Scientist: A proline on a strand, with arginines nearby, marks this site on a nucleotidyltransferase family protein from Acetobacteraceae.

The target sequence is MIPAPAPITALILAAGQSSRSAPHHKLLVADATGTPMIVRTLQAVCIGAVDHVVIVLGHRAAELQAAIDAHAPYARPVNITVAADHATGLSASLRAGLQAIADRPAAGVLVCLGDMPNLRPDLIDRLITRHRRDTPPVTIPVHAGRQGHPVLWDRTMIPELRTLNGDRGGGALIRTLGARAAIVPGDETIHEDFDTPARLERFAVTMSSPGPSPGPPPGPPPEPHPRAVDRPRPGVGEGQARPGWPPT

The starting minibinder is MSEDELTEEEWREMVSKSSTKQLREFLEDAETYGLPEDQKKSPLYRMIEEELKRRRRRRFRRRR

Here is the predicted structure of the unmutated complex.
């Protein structure tokens, strides 16, 4: 008959060694509010319209798991798996994540990086909406002529994702798919990573609304107070005192 | 980074082979995501606009 809405599982790849930020693990670096980077990323993903989240840990997994647990609960079910061979690159982390969900029904897999604390949940929703509408083999965000993350793979691509090796991730597969890939507009947050000390320093001083981030932090939607509560009286002569709340 | 990212020429080829529906959907999504003015400055946005204009001119000539 007609099944329930097709589930989307997010995989957050967080197994890397953070060697450029040694002795710190970048995903444990906290912002100015005390929230670790991996937790910020997880919170943003959980606000998106995914059904379940799996985080793939590796290097210093126990510390990362403790940080994640200390900030529970999350808006979605979250499971943690540890990649035994995480030192062999991003593809090993992806394979470990795919194995951890092998017995779960999923219509698609949203592949996310663990160091994207400014990831926008509404981008995730747009990727999922496009996938549900057209079921392309892959749906990718694009900004400034460059693709980024997260990337939503249809379930039919999982066997090919399992064959990736080294650090040559899904980009080569996307090139092969060509026009069969669906594209969705993103913003600069789809390219942000925190691979350098300077970027980590900028993260560490971030409050709730960093300068480069275009949207609000994960949390209340931009319109929890629709103008209607404040503007139902426009006909009673309030004039044109418009509040300055453009969505920018 | 280099070999896994599409070049500008590869994007043009991808756009030329994408369906009109996909191209229109991209532009419509860009009008409502983030800062629409920044999206419209994107080279990819302009490529898509140009391709849709070419397809409209081609349809007009065929009907005339």
């Amino acid at each position: 008959m007609i099944p329930a809405p097709a589930p989307i599982t997010a995989l957050i790849l967080a197994a890397g060694q953070s060697s450029r930020s040694a002795p710190h693990h970048k995903l444990l670096v906290a912002d100015a509010t005390g929230t670790p980077m991996i937790v910020r990323t997880l919170q943003a993903v959980c606000i998106g319209a995914v059904d379940h989240v799996v985080i793939v840990l590796g290097h210093r997994a126990a510390e990362l798991q403790a940080a994640i647990d200390a900030h529970a609960p999350y808006a979605r079910p979250v499971n943690i798996t540890v990649a035994a061979d995480h030192a062999t690159g991003l593809s090993a982390s992806l394979r470990a994540g795919l194995q951890a969900i092998a017995d779960r029904p999923a219509a698609g897999v949203l592949v996310c990086l663990g160091d994207m604390p400014n990831l926008r949940p509404d981008l995730i929703d747009r990727l999922i909406t496009r996938h549900r509408r057209d079921t392309p083999p892959v749906t990718i965000p694009v900004h400034a002529g460059r693709q980024g993350h997260p990337v939503l793979w249809d379930r039919t691509m999982i066997p090919e994702l399992r064959t990736l090796n080294g650090d040559r991730g899904g980009g080569a597969l996307i090139r092969t798919l060509g026009a069969r890939a669906a594209i969705v507009p993103g913003d600069e947050t789809i390219h942000e990573d925190f691979d350098t000390p300077a970027r980590l320093e900028r993260f560490a001083v971030t409050m709730s609304s960093p300068g480069p981030s275009p949207g609000p932090p994960p949390g209340p939607p931009p319109e929890p107070h629709p103008r209607a509560v404040d503007r139902p009286r426009p006909g009673v002569g309030e004039g044109q005192a418009r509040p300055g709340w453009p969505p920018t | 980074m280099s070999e896994d990212e599409l070049t500008e020429e590869e994007w043009r080829e991808m756009v030329s082979k994408s369906s009109t529906k996909q191209l229109r959907e991209f532009l419509e999504d860009a009008e409502t995501y983030g800062l629409p003015e920044d999206q419209k400055k994107s080279p990819l946005y302009r490529m898509i606009e140009e391709e849709l204009k070419r397809r409209r001119r081609r349809r007009f000539r065929r009907r005339r």

Colleague: Every structure and binding effect here is a prediction, and none is a measurement.

Scientist: What does the binder mutation pair D4Q/Y33Q do?

Colleague: Both sit in loops. D4 pairs with target R168, while Y33 lies against target R120, D122, L123, R126 and P185 through D187. The trial is predicted to impair binding greatly. Q4 makes a backbone hydrogen bond to Q147, and Q33 reaches only R126. Losing the ring's broad coverage probably matters, though a salt bridge also goes.

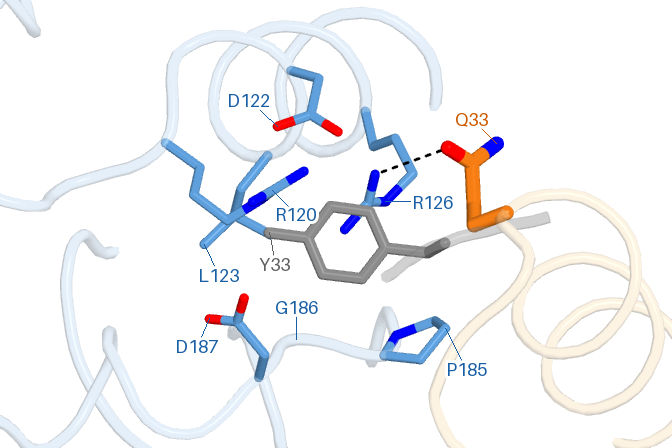
Y33Q near R120, R126 and P185, with the old side chain gray, the new orange and target residues blue. Each close-up shows one of several predicted models, with close polar atoms joined by dashes; the text goes by what most predictions agree on, which may be fewer bonds.

Scientist: And E5Q/L6F, in the binder's first loop?

Colleague: E5 forms a salt bridge with target R146, and L6 touches R175. This is computed to be favorable and becomes the parent, the design to beat. Q5 stays against R146 and hydrogen-bonds to Q147's backbone, while F6 reaches I174 as well as R175. Added polar and nonpolar contact may both help.

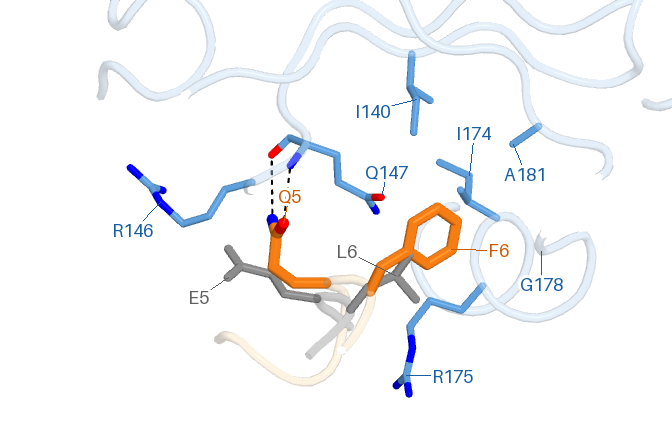
E5Q/L6F near R146, Q147, I174 and R175.

Scientist: What about D4N/D29E?

Colleague: D4 now meets target Q147 and G171. D29, on the binder's second helix, meets R126 and P185. Predicted binding is about unchanged, so the parent stays. E29 gains salt bridges to R126 and R130, but the binder shifts and its T32 loses hydrogen bonds to R126, perhaps cancelling the gain.

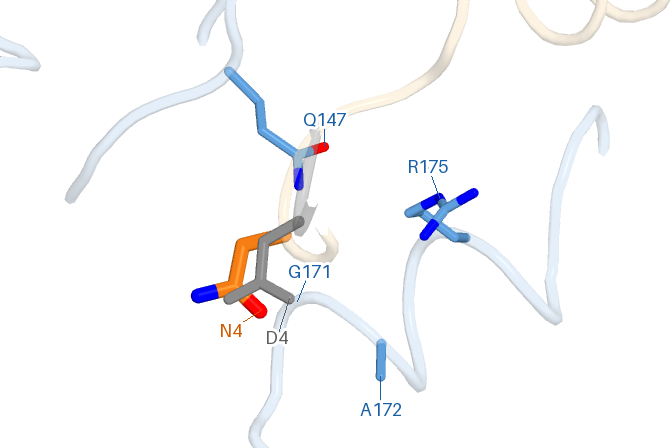
D4N near Q147 and G171.

Scientist: Suppose D4N comes with K53A?

Colleague: D4 has those same partners, and K53, on the fourth helix, has no lasting target contact. The pair is computed to be neutral and is not kept. N4 retains the contacts and adds A172, suggesting that charge is dispensable here.

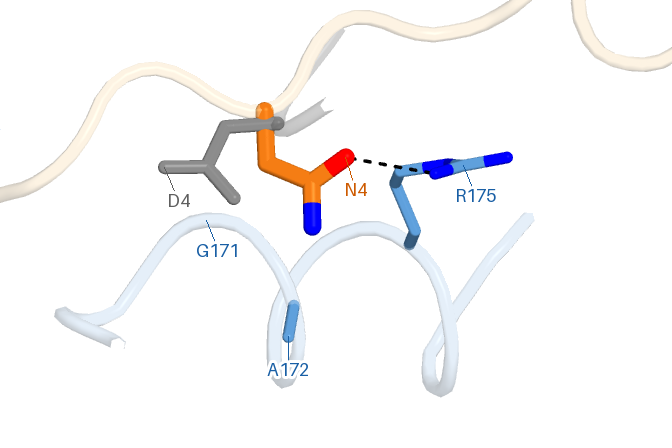
D4N near G171 and A172.

Scientist: How does E10I/F26W fare?

Colleague: E10, on the first helix, pairs with target R175. F26, on the second, covers the strand from I183 to P185. The result is computed to be strongly unfavorable, with no reliable placement of the binder. A lost salt bridge or an oversized ring could be responsible.

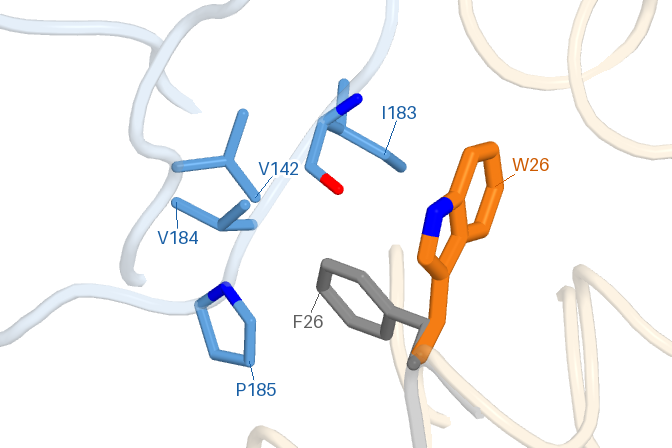
F26W laid onto the parent's pose, near I183, V184 and P185.

Scientist: And F6L/D29M?

Colleague: F6 rests against target I174 and R175, and D29 against R126 and P185. This is predicted to impair binding. L6 no longer reaches I174, and M29 touches V184 and P185 without the backbone hydrogen bond to R126. Either loss could contribute.

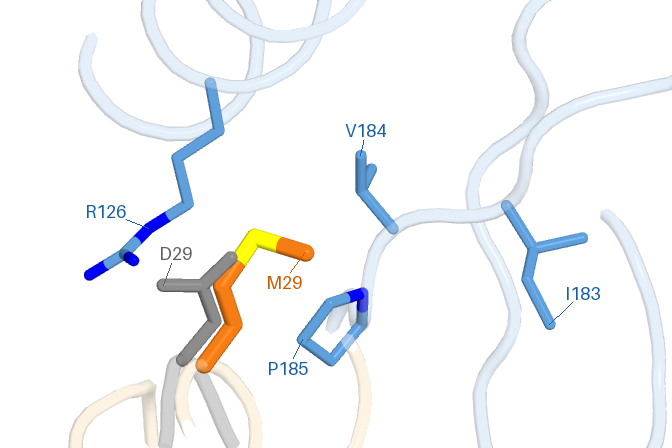
D29M near R126, V184 and P185.

Scientist: What if a hydroxyl moves between rings, with F26Y/Y33F?

Colleague: F26 covers the target strand, and Y33 hydrogen-bonds to R120 within its broad patch. The exchange is predicted to improve binding, making it the new parent. Y26 keeps the strand contacts, F33 keeps most of its patch without that bond, and binder D29 gains a salt bridge to R133. Position 33 apparently manages without a hydroxyl, but the contacts don't show which mutation helps.

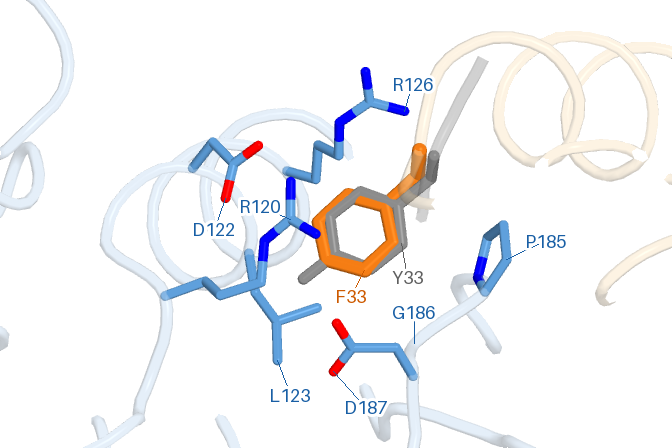
Y33F near R120, L123 and R126.

Scientist: How about Q5E/T32K?

Colleague: Q5 contacts target R146, Q147 and R175, while T32, on the second helix, hydrogen-bonds to R126. The combination is computed to be unfavorable. The binder shifts, E5 trades two hydrogen bonds for a salt bridge to R146, and K32 has no stable partner. Lysine may be unwelcome beside arginine.

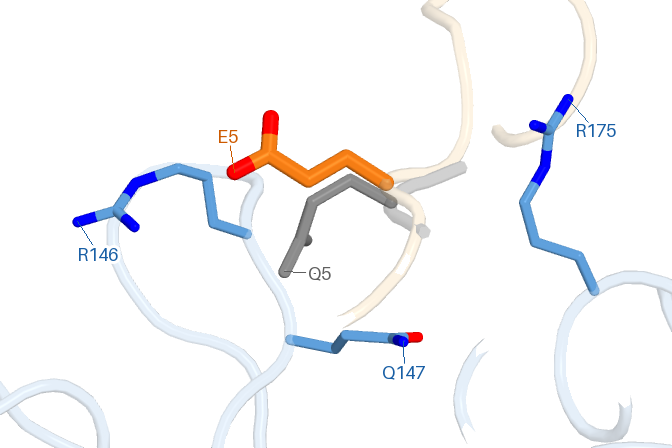
Q5E near R146, Q147 and R175.

Scientist: And Q5S/E10Q?

Colleague: Both original residues engage target R175, Q5 through its backbone and E10 through charge. These mutations are predicted to impair binding. S5 only grazes R146 and R175, and Q10 hardly reaches R175. Serine is probably too short, and glutamine cannot form the salt bridge.

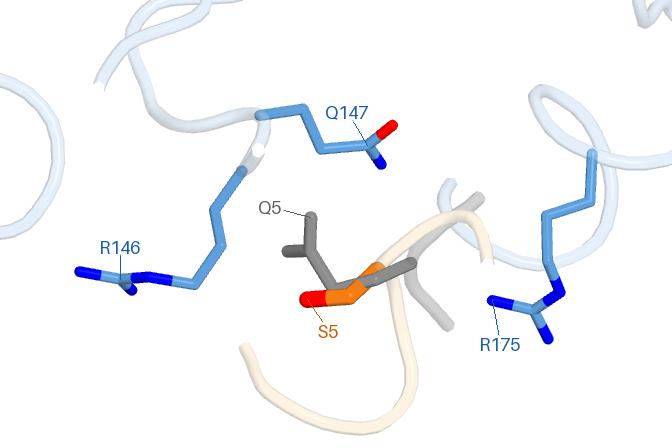
Q5S near R146, Q147 and R175.

Scientist: What happens with D4E/M14I?

Colleague: D4 lies by target Q147 and G171, and M14, on the first helix, by A179 and I183. The computed effect is neutral, leaving the parent in place. E4 adds a hydrogen bond to G171's backbone, while I14 exchanges I183 for G178. Both positions seem to have some latitude.

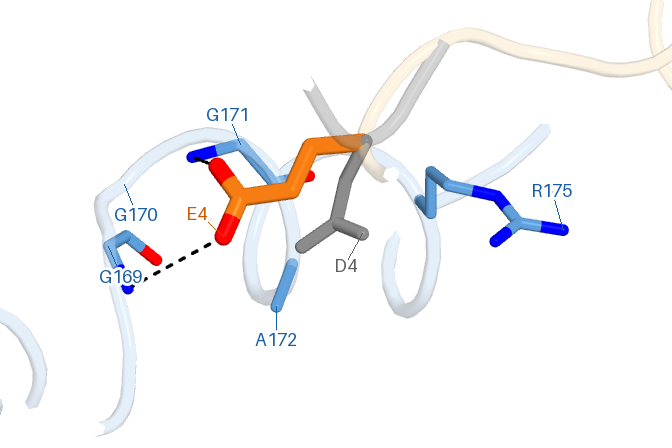
D4E near G171 and A172.

Scientist: And F6V/Y26R?

Colleague: In this parent F6 spans target I174, R175 and G178, and Y26 covers I183 through P185. The trial is computed to be highly unfavorable and yields no dependable bound structure. Valine likely falls short, and arginine brings charge to a nonpolar strand, but their effects can't be separated.

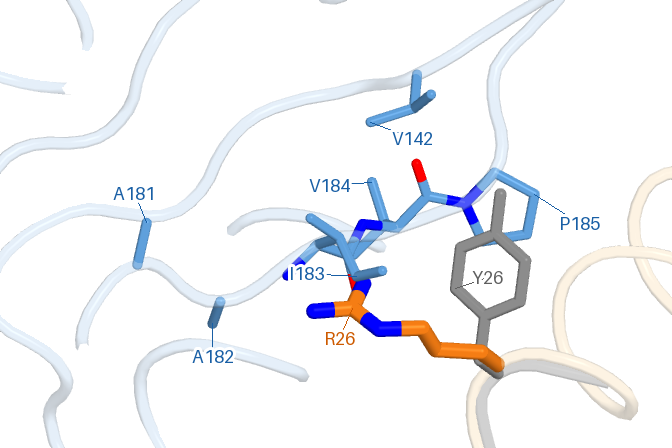
Y26R laid onto the parent's pose, near I183, V184 and P185.

Scientist: What about aliphatic side chains, with F6L/F33I?

Colleague: F6 covers the target's I174 patch, and F33 lies against R120, D122, L123, R126, G186 and D187. This is predicted to impair binding severely. The binder moves, L6 touches only R175, and I33 only R126 and P185. Hydrophobicity alone seems insufficient, as flat rings can cover more of these surfaces.

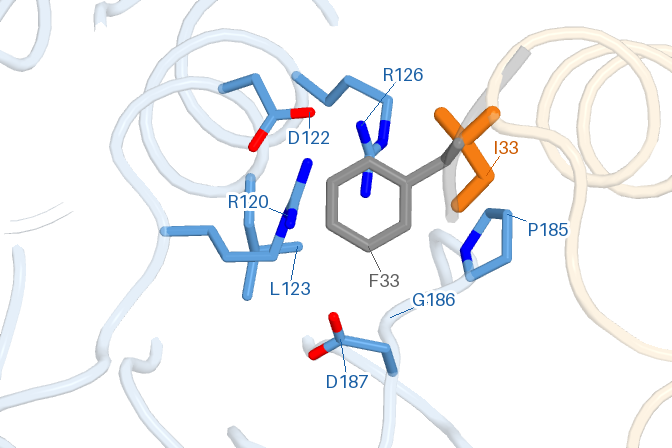
F33I near R120, L123, R126 and P185.

Scientist: How does F6Y/D29I compare?

Colleague: F6 has those same neighbors, and D29 meets target R126, R133 and P185. The pair is computed to be very unfavorable. Y6 adds hydrogen bonds to the backbones of I174 and G178, but I29 loses the R133 salt bridge, and hydrogen bonds from binder positions 29 and 32 to R126 vanish. Those losses may dominate, though the new hydroxyl could also carry a cost.

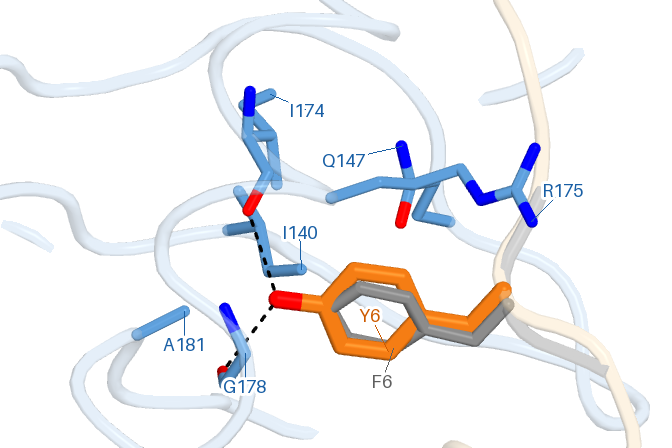
F6Y near I174, R175 and G178.

Scientist: And F33M/I48R?

Colleague: F33 occupies the patch around target L123, while I48, on the fourth helix, makes no regular target contact. The mutations are predicted to impair binding sharply, and the binder's position becomes uncertain. Flexible methionine may replace the ring poorly, or R48 may disturb the binder's fold.

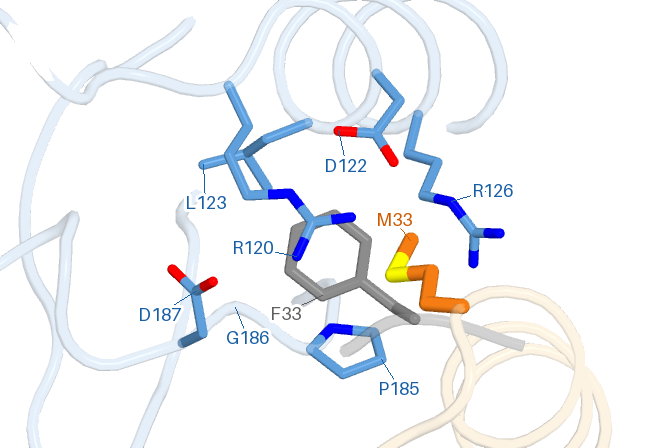
F33M laid onto the parent's pose, near R120, L123 and R126.

Scientist: What about the reversions Q5E/Y26F?

Colleague: Q5 hydrogen-bonds to target Q147 and R175, and Y26 lies along the strand. Reverting is computed to be unfavorable. F26 touches the same residues, while E5 again gains the R146 salt bridge and loses the Q147 bond. Both trials containing Q5E lose ground, hinting that glutamine suits better, though neither isolates it.

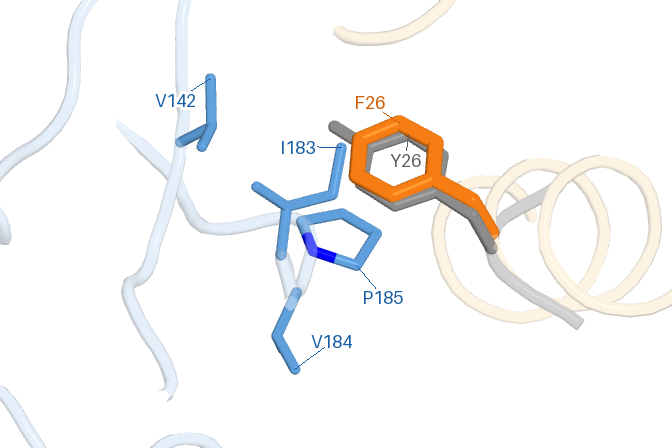
Y26F near I183, V184 and P185.

Scientist: And W11S/D29W?

Colleague: W11, on the first helix, contacts target V142, G145 and I183 and hydrogen-bonds to G145's backbone. D29 pairs with R133. The trial is predicted to impair binding heavily. The binder shifts and S11 loses hold of the target, although W29 spreads across R126, T129, R130, V184 and P185. That new surface apparently cannot replace the lost ring and salt bridge.

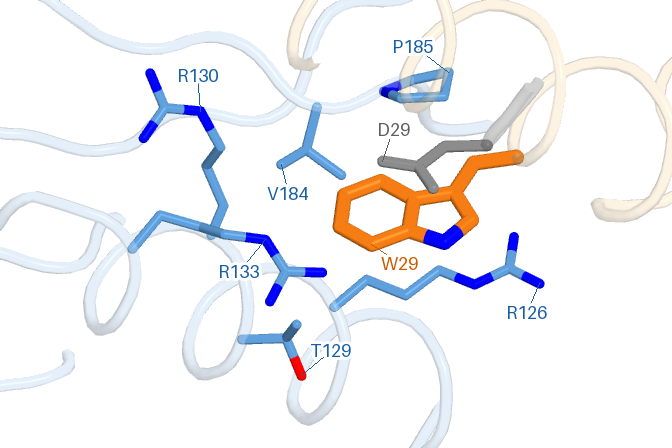
D29W near R126, R130 and P185.

Scientist: What does E25W/P43W do?

Colleague: E25, on the second helix, pairs with target R133, and P43, on the fourth, skims A144 and G145. Predicted binding stays about level. W25 lies against R130, R133 and D134, and W43 against G145, but the binder shifts and its Q5 loses the bond to R175. The added surface may merely offset lost polar contacts.

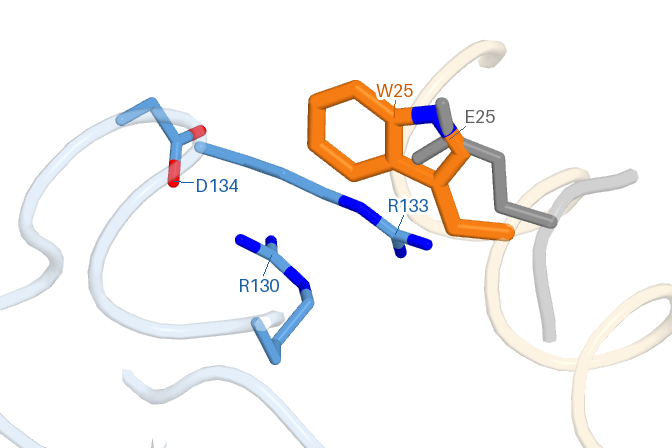
E25W near R130, R133 and D134.

Scientist: Which design is best overall?

Colleague: The parent carrying E5Q/L6F/F26Y/Y33F, which is predicted to bind far better than the start, with a confidently modelled interface.

Its sequence is MSEDQFTEEEWREMVSKSSTKQLREYLEDAETFGLPEDQKKSPLYRMIEEELKRRRRRRFRRRR

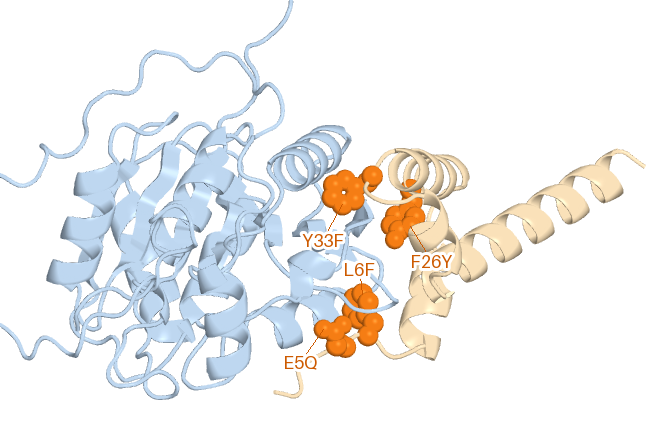
The final complex, with the target pale blue, the binder pale orange and side chains that differ from the start as orange spheres.

Scientist: So what does this target want from a binder?

Colleague: With the caveat that mutations always come in pairs, the predictions favor four aromatic anchors: F6 against target I174 and R175, W11 against V142 and I183, Y26 along I183 to P185, and F33 by L123 and R126. Around them, they favor Q5 reaching Q147's backbone, acidic side chains at 10 and 29 facing arginines, and T32 hydrogen-bonding to R126. Binder positions 4, 14, 25, 43 and 53 appear more tolerant. They argue against replacing the rings with small, aliphatic or charged side chains, and against trading position 29's charge for nonpolar bulk.